The ground covered by the binder was mostly greasy: a strand and the two loop stretches leading to it, with a histidine and an arginine as its main polar handholds. It belongs to a two-component regulator propeller domain-containing protein from an uncultured Duncaniella species, and the sequence used may be a single domain of it.

Target: MTKRIIILLTAILTTVAATASDNINFMHLTVKDGLCHNQISNIIRDSRGFMWFATTHGLSRYDGYEFRNYLKSTSVNGKEEIPSTSIVDIQEDADGMLWIKFNSNQYFCFNPQKETLTKSTAILTEKYGIDEEPSEIYVDSRNDMWIKTKSGNMYGA

The binder was a 75-residue minibinder, and this starting design was the first reference: MNFEIRIKINGKDYDEELVAKLSPGQRKVFEAAVKRVPKGATVAFKPRAEDIVVLDIEYPDGSKDVEVADVPPEN

Folding the sequences together gives this model.
């Protein structure tokens, strides 16, 4: 008994730098759990601790207890509001806004607190003075936003 | 860049060159994932964002599951 305890403590001590890997928690997530679709293109954790799942059939938010689903149809409130339900990318900016890229390569900005969606061009013009459609938006590790336009111009915001 | 590491043969067949590109925290998740590969399944290990890994699991009967894990912070 004592030798086993010492060996376990020695093994734990030699793997202390790797002990965190022994406690890796894998969360099993399915449509039955409330996820809007199991074809997931990307996942982020936002600055408030919510997980966001970009899927081919909408957007899911997970708060640790339940999913809330968005963008499950191209019509929102009876009006055609988005080009597709297939979301290929999602990024959080420094203001906590979620930039969503659809498979049409169009970007929208989702405000997660107000639960509102706005075309990227309106935001880019108002906040950054960019009067062009984006082809690529990237938020780097410093939370700086980089915008490449369809005309080929590059902006740092 | 989005990439994936496919894990086959009950956790024994994967591309070690891709594993070498993982951060230390992602490597810890990968080592745990390798130990959990279901018999006969294929697992796609997908680092997403700096703190998240996705596992796409395909079972021998063709059914699929998704798992998500946090990447532990580096110390």
């Amino acid at each position: 008994m004592t030798k086993r305890i010492i060996i376990l403590l020695t093994a734990i001590l030699t793997t202390v730098a790797a002990t965190a890997s022994d406690n890796i928690n894998f969360m099993h997530l399915t449509v039955k759990d409330g996820l809007c679709h199991n074809q997931i293109s990307n996942i982020i954790r936002d600055s408030r601790g919510f997980m966001w799942f970009a899927t081919t059939h909408g957007l899911s938010r997970y708060d640790g207890y339940e999913f809330r689903n968005y963008l499950k149809s191209t019509s929102v409130n009876g009006k055609e509001e988005i080009p597709s339900t297939s979301i290929v990318d999602i990024q959080e900016d420094a203001d906590g806004m979620l930039w969503i890229k659809f498979n049409s390569n169009q970007y929208f900005c989702f405000n997660p607190q107000k639960e509102t969606l706005t075309k990227s061009t309106a935001i880019l013009t108002e906040k950054y003075g960019i009067d062009e459609e984006p082809s690529e938006i990237y938020v780097d590790s410093r939370n700086d936003m980089w915008i490449k336009t369809k005309s080929g111009n590059m902006y740092g915001a | 860049m989005n990439f994936e590491i496919r894990i086959k043969i009950n956790g024994k067949d994967y591309d070690e060159e891709l594993v070498a590109k993982l951060s230390p925290g992602q490597r810890k998740v990968f080592e745990a994932a390798v130990k959990r590969v279901p018999k006969g399944a294929t697992v796609a290990f997908k680092p997403r964002a700096e703190d998240i890994v996705v596992l796409d699991i395909e079972y021998p009967d063709g059914s699929k599951d998704v798992e998500v894990a946090d990447v532990p912070p580096e110390n």

On the target, the covered loops held I24, N25, F26, M27, H28 and I40. The strands held S41 through R45, with M51 and Y138 nearby. In the starting design, V29, A32, A33 and R36 on the binder's helix 2 lay against F26, and the first two also reached I24. On strand 3, I52 covered I43, I44 and R45, V54 touched I43, and L55 met F26. On strand 4, V66 and V68 paired backbone to backbone with the target's L29 and M27, D65 and E67 hydrogen-bonded to H28, and A69 sat on F26. D51 and D70 formed salt bridges with R45. Structures were modelled, and whether each mutation strengthened, weakened or preserved binding was also decided by computation, not by experiment.

## Mutant 1: K28F/A33Q

Carrying K28F/A33Q, the binder was predicted to form a far weaker interaction with the target than the reference did. Both positions are on the binder's helix 2. K28 had only grazed the target's A20, S21 and I24, while A33 was a small side chain resting on F26. The mutant could not be placed on the target with confidence, so its new contacts could not be read. Glutamine is larger and more polar than alanine, which may have suited the greasy F26 poorly, but the two mutations came together and the loss could not be assigned to either. The reference was unchanged.

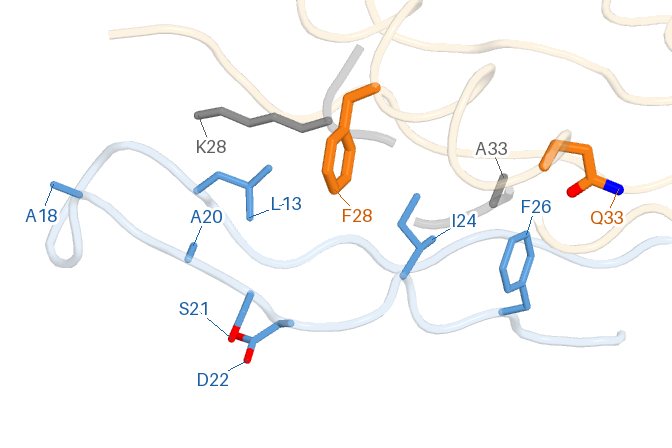
Close-up of K28F/A33Q, with the old side chains gray, the new ones orange and the target's residues, including I24 and F26, blue. The close-ups each come from a single predicted structure, whose polar contacts are dashed; a bond that most other predictions lack is treated as absent in the text.

## Mutant 2: V54A

V54A, computed call: better. Position 54 is on the binder's strand 3, where valine had packed against the target's I43. Alanine, being smaller, kept only a slight touch on that isoleucine. The contacts did not explain the gain, since the visible change was a loss of greasy contact. At most, they suggested that full coverage of I43 from this position was not essential. A54 was carried forward into the reference.

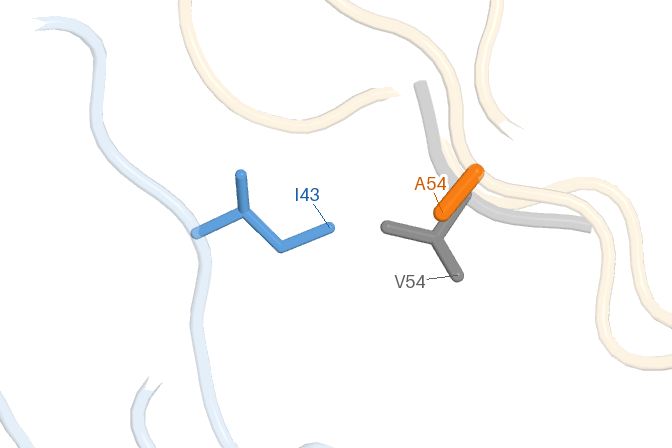
Close-up of V54A beside the target's I43.

## Mutant 3: A69H

With A69H present, the binder's hold on the target was predicted to loosen severely. A69 is on the binder's strand 4, and its small methyl side chain had packed on the target's F26. With histidine there, no dependable placement on the target emerged. The likely reason is size and polarity: histidine is much bulkier than alanine and less at home against a greasy surface. The reference kept A69.

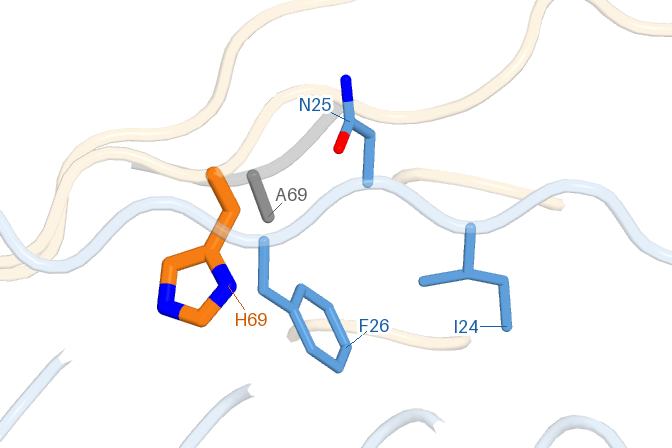
Close-up of A69H, with the target's I24, N25 and F26.

## Mutant 4: V29L

Re: V29L on this binder, the model had it binding the target more loosely. V29 is on helix 2 and had packed on both I24 and F26 of the target. Leucine kept I24 but lost F26. Around it, A33 also came away from F26, V66 from I40 and P72 from I24. In exchange, R48 and V68 reached I43, and D70 gained a backbone pairing with N25. Leucine is just as greasy as valine but slightly larger, so the fit around F26, not the oiliness, was probably what suffered. V29 stayed in the reference.

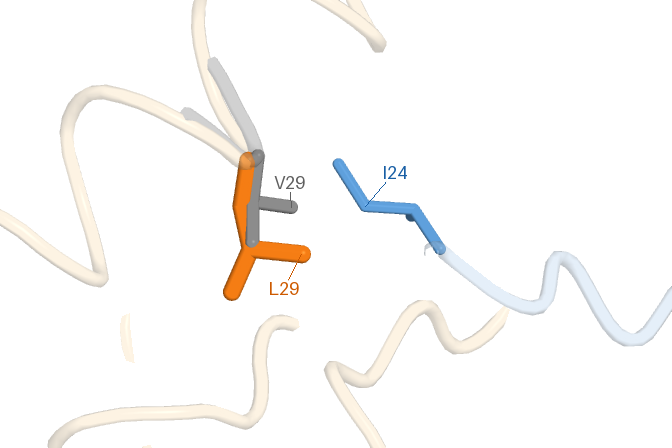
Close-up of V29L near the target's I24, with the old binder laid onto the new pose.

## Mutant 5: A32Y/R36K

In the event of A32Y/R36K, affinity for the target would probably decrease by a large margin. Both residues are on helix 2. A32 had packed on the target's I24 and F26, and R36 had lain along F26. The mutant had no reliable modelled placement, so neither new side chain could be given contacts. R36K preserved the positive charge, while A32Y put a large aromatic ring where a methyl group had been. Crowding by tyrosine is a plausible cause, but the two mutations were never separated. Neither was carried forward.

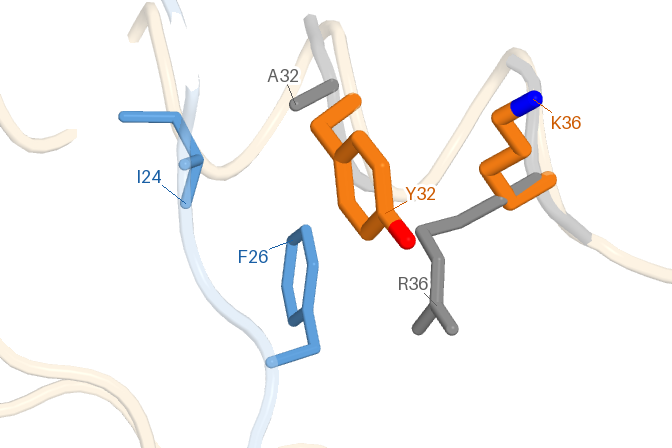
Close-up of A32Y/R36K, laid onto the earlier design's pose, with the target's I24 and F26.

## Mutant 6: P72F

Carrying P72F, the binder was predicted to form an interaction with the target about equal to that of the reference. P72 is in a loop near the binder's C-terminal end and had packed on the target's I24. Phenylalanine, though larger and greasier, settled into no lasting contact. Since losing the proline's touch on I24 cost nothing noticeable in the prediction, that contact was probably worth little. The reference kept P72.

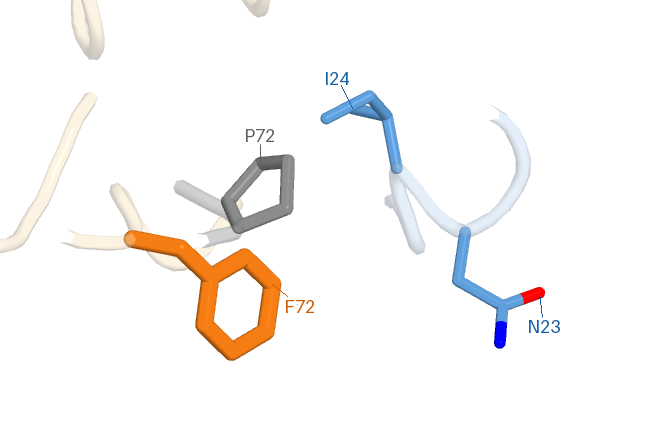
Close-up of P72F, with the target's N23 and I24.

## Mutant 7: E50G

E50G, computed call: far better. Position 50 is in the loop just before the binder's strand 3, and glutamate there had made no steady contact with the target. Glycine's backbone hydrogen-bonded to the target's R45. Next to it, A49 paired backbone to backbone with R45 and packed on I44, and R48 hydrogen-bonded to N42. There were losses too: V66 gave up its backbone pairing with L29, E67 its hydrogen bond to H28, and V68 its packing on L29. Having no side chain, glycine may have let the loop come close enough for its backbone to bond. G50 joined A54 in the reference.

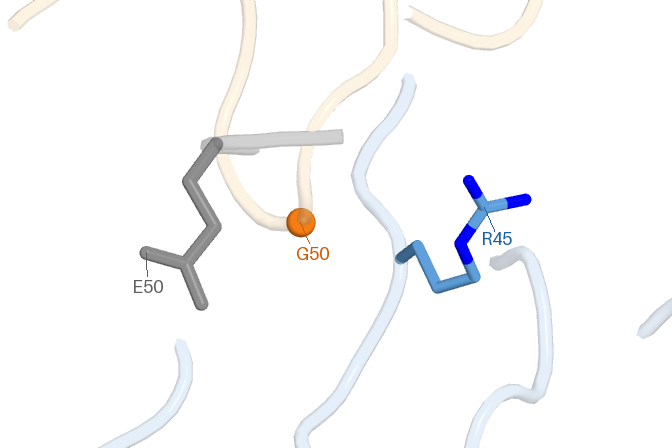
Close-up of E50G by the target's R45, with the old binder laid onto the new pose.

## Mutant 8: D65L

With D65L present, the binder's hold on the target was predicted to stay about the same. D65 is on strand 4 and had both hydrogen-bonded to and packed on the target's H28. Leucine cannot make that side-chain hydrogen bond, but it still packed on the histidine, and the backbone of neighboring V66 picked up a hydrogen bond to H28. That replacement may have balanced the loss. D65 remained in the reference.

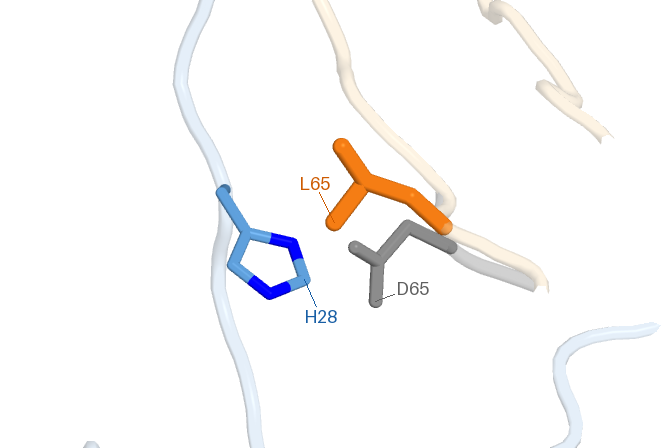
Close-up of D65L against the target's H28.

## Mutant 9: I52F/L55S

Re: I52F/L55S on this binder, the model had it binding the target far more loosely. Both positions are on strand 3. I52 had packed on I43, I44 and R45 of the target, and phenylalanine kept all three and added M51. L55 had covered F26, whereas serine touched nothing steadily. The whole binder shifted, and A49 lost both its packing on I44 and its backbone pairing with R45, while V66 and E67 regained bonds to L29 and H28. Serine, small and polar, probably left F26 poorly covered, but how much of the damage belonged to each mutation stayed open. The reference kept I52 and L55.

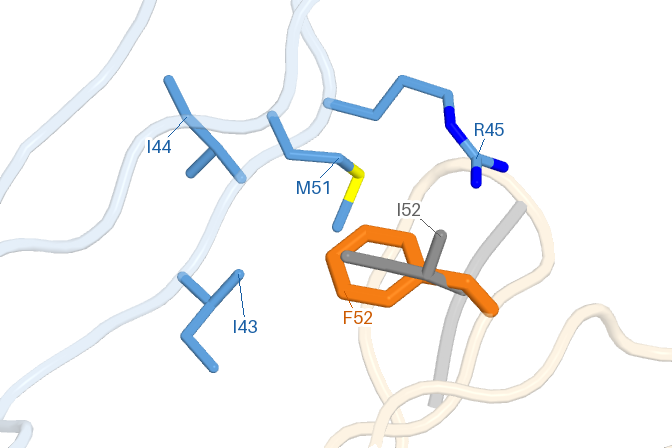
Close-up of I52F, with the target's I43, I44, R45 and M51.

## Mutant 10: A54L

In the event of A54L, affinity for the target would probably stay put. The alanine carried at this strand 3 position had only brushed the target's I43, and leucine packed on it properly. The extra greasy contact brought no clear predicted benefit. Together with V54A, this suggested that I43 asked little of position 54. A54 stayed in the reference.

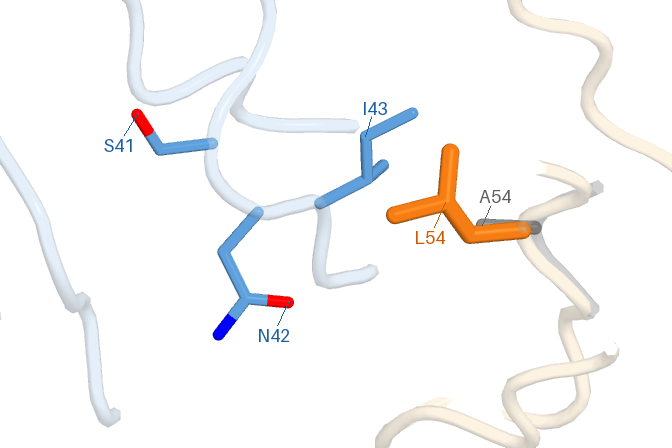
Close-up of A54L, with the target's S41, N42 and I43.

## Mutant 11: I52N

Carrying I52N, the binder was predicted to form a far weaker interaction with the target than the reference did. I52, in the middle of strand 3, had packed on the target's I43, I44 and R45. Asparagine's side chain hydrogen-bonded to the backbone of I43 and still packed on that residue, but it lost I44 and R45. The pose shifted, and A49 and G50 lost their bonds to R45. New contacts from K64 and V66 to N38, and a backbone pairing of V66 with L29, did not make up for this. A polar side chain was probably a poor trade for greasy cover over the isoleucines. I52 stayed.

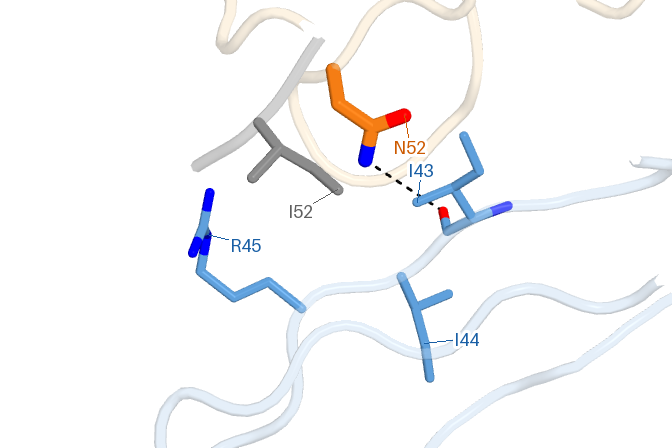
Close-up of I52N, with the target's I43, I44 and R45.

## Mutant 12: I9G/A54V

I9G/A54V, computed call: better. I9 is in a loop away from the interface, and neither isoleucine nor glycine touched the target there. On strand 3, A54V restored the original valine and its packing on the target's I43. The contacts did not settle the cause: the valine's gain was visible, but V54A had also been predicted to help before G50 was in place, and I9G was not tried alone. Both mutations were carried forward, giving a reference with G9, G50 and V54.

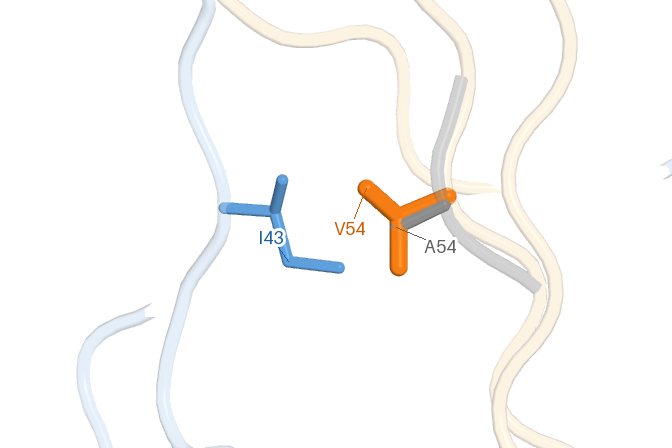
Close-up of A54V beside the target's I43.

## Mutant 13: L55Q

With L55Q present, the binder's hold on the target was predicted to loosen. L55 is on strand 3, packed on the target's F26, and glutamine still packed there. The contact survived but its character changed: an amide probably makes a poorer partner for a greasy aromatic ring than leucine does. The reference kept L55.

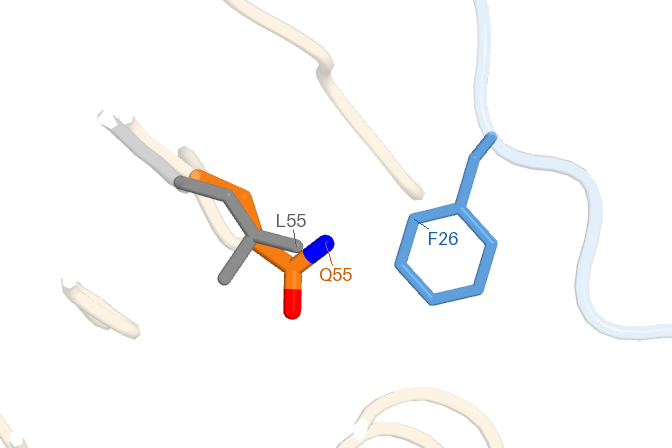
Close-up of L55Q against the target's F26.

## Mutant 14: M1K

Re: M1K on this binder, the model had it binding the target about as tightly as the reference. M1, at the very start of the binder, had only brushed the target's Y138. Lysine packed on that tyrosine and formed a salt bridge with E136. The opposite charges matched, yet no clear gain was predicted. A salt bridge at a mobile chain end may simply add little. M1 stayed.

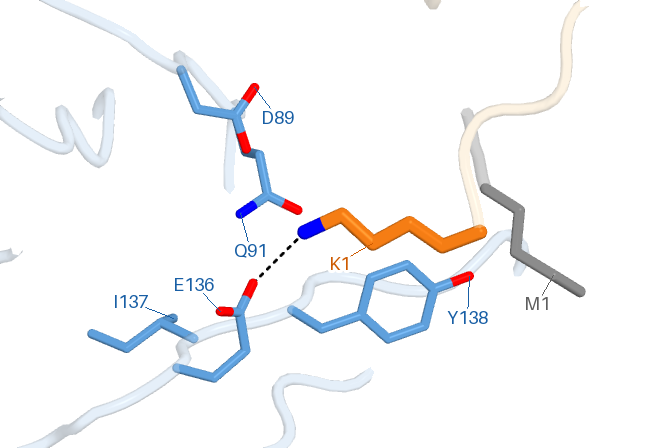
Close-up of M1K, with the target's E136 and Y138 among the residues drawn.

## Mutant 15: A49Y

In the event of A49Y, affinity for the target would probably decrease. A49 is in the loop before strand 3, where it packed on the target's I44 and paired backbone to backbone with R45. Tyrosine kept both contacts and added packing and a hydrogen bond to E92. The contacts therefore did not explain the predicted loss. Fitting so large a side chain into the loop may have carried a cost they did not show. The reference kept A49.

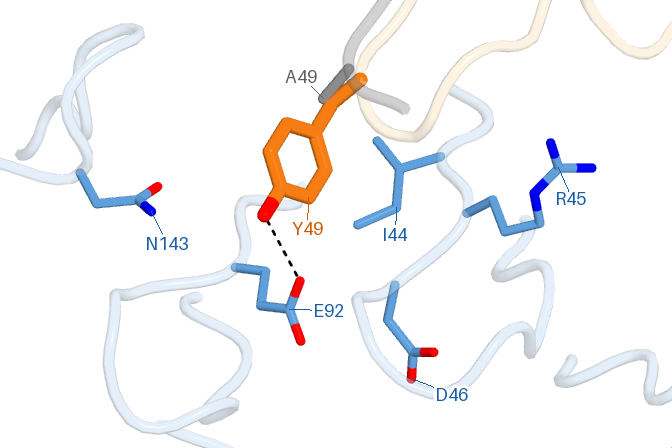
Close-up of A49Y, with the target's I44, R45 and E92 among the residues drawn.

## Mutant 16: G50D

Carrying G50D, the binder was predicted to form a far weaker interaction with the target than the reference did. G50, in the same loop, had given a backbone hydrogen bond to the target's R45. Aspartate made no steady contact, despite carrying a charge opposite to the arginine's. R48 lost N42, and A49 lost both I44 and R45, while V66 and V68 regained contacts with L29. As with the original glutamate, a side chain here probably kept the loop from settling against the target. G50 stayed.

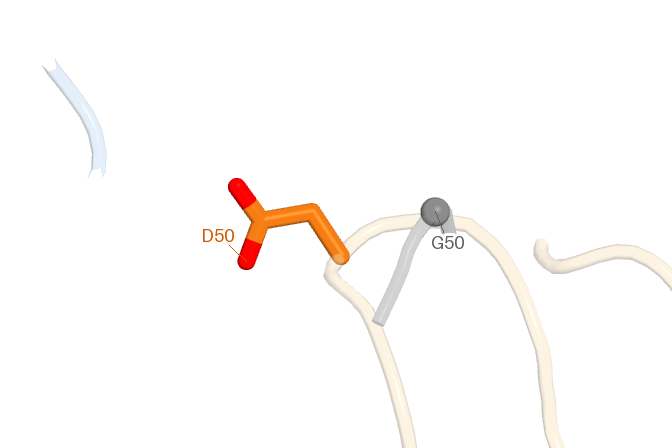
Close-up of G50D, with the old binder laid onto the new pose and no target residue near enough to be drawn.

## The best design

The best design was the reference from mutant 12, which differed from the start by I9G and E50G, with valine back at position 54. It was predicted to bind far better than the starting design: MNFEIRIKGNGKDYDEELVAKLSPGQRKVFEAAVKRVPKGATVAFKPRAGDIVVLDIEYPDGSKDVEVADVPPEN

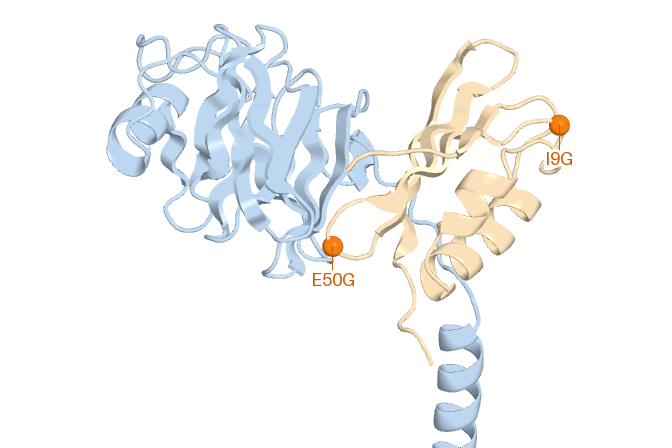
The whole final complex, with the target pale blue, the binder pale orange and the side chains that differ from the start shown as orange spheres.

## What this target wants from a binder

The predictions favored a close, greasy fit over the target's F26 and I24. Valine at binder position 29 did better than leucine. Small alanines at 32, 33 and 69 belonged to the best design, and A69H was strongly disfavored; the evidence at 32 and 33 is weaker, because those mutations came with others. Leucine at 55 was favored over glutamine, and serine there appeared only in a poor double mutant.

Over I43, I44 and R45, the predictions favored isoleucine at 52. Asparagine was much worse despite its new hydrogen bond, and phenylalanine was seen only alongside L55S. Position 54 tolerated alanine, valine and leucine, with no steady preference for size.

The clearest lesson was at position 50, where glycine was strongly favored and both acidic residues, glutamate and aspartate, were far worse. The loop's backbone, not a side chain, appeared to serve R45. Alanine at 49 was preferred to tyrosine. D70 kept its salt bridge with R45 in the best design, but it was never varied, so its worth is untested.

At the edges there was more freedom: D65L, P72F and M1K all left predicted binding about level. The predictions advise against polar replacements in the greasy center, bulk where alanine sits on F26, and acidic side chains at position 50. They also warn that an added contact, even a well-matched one, need not bring tighter predicted binding.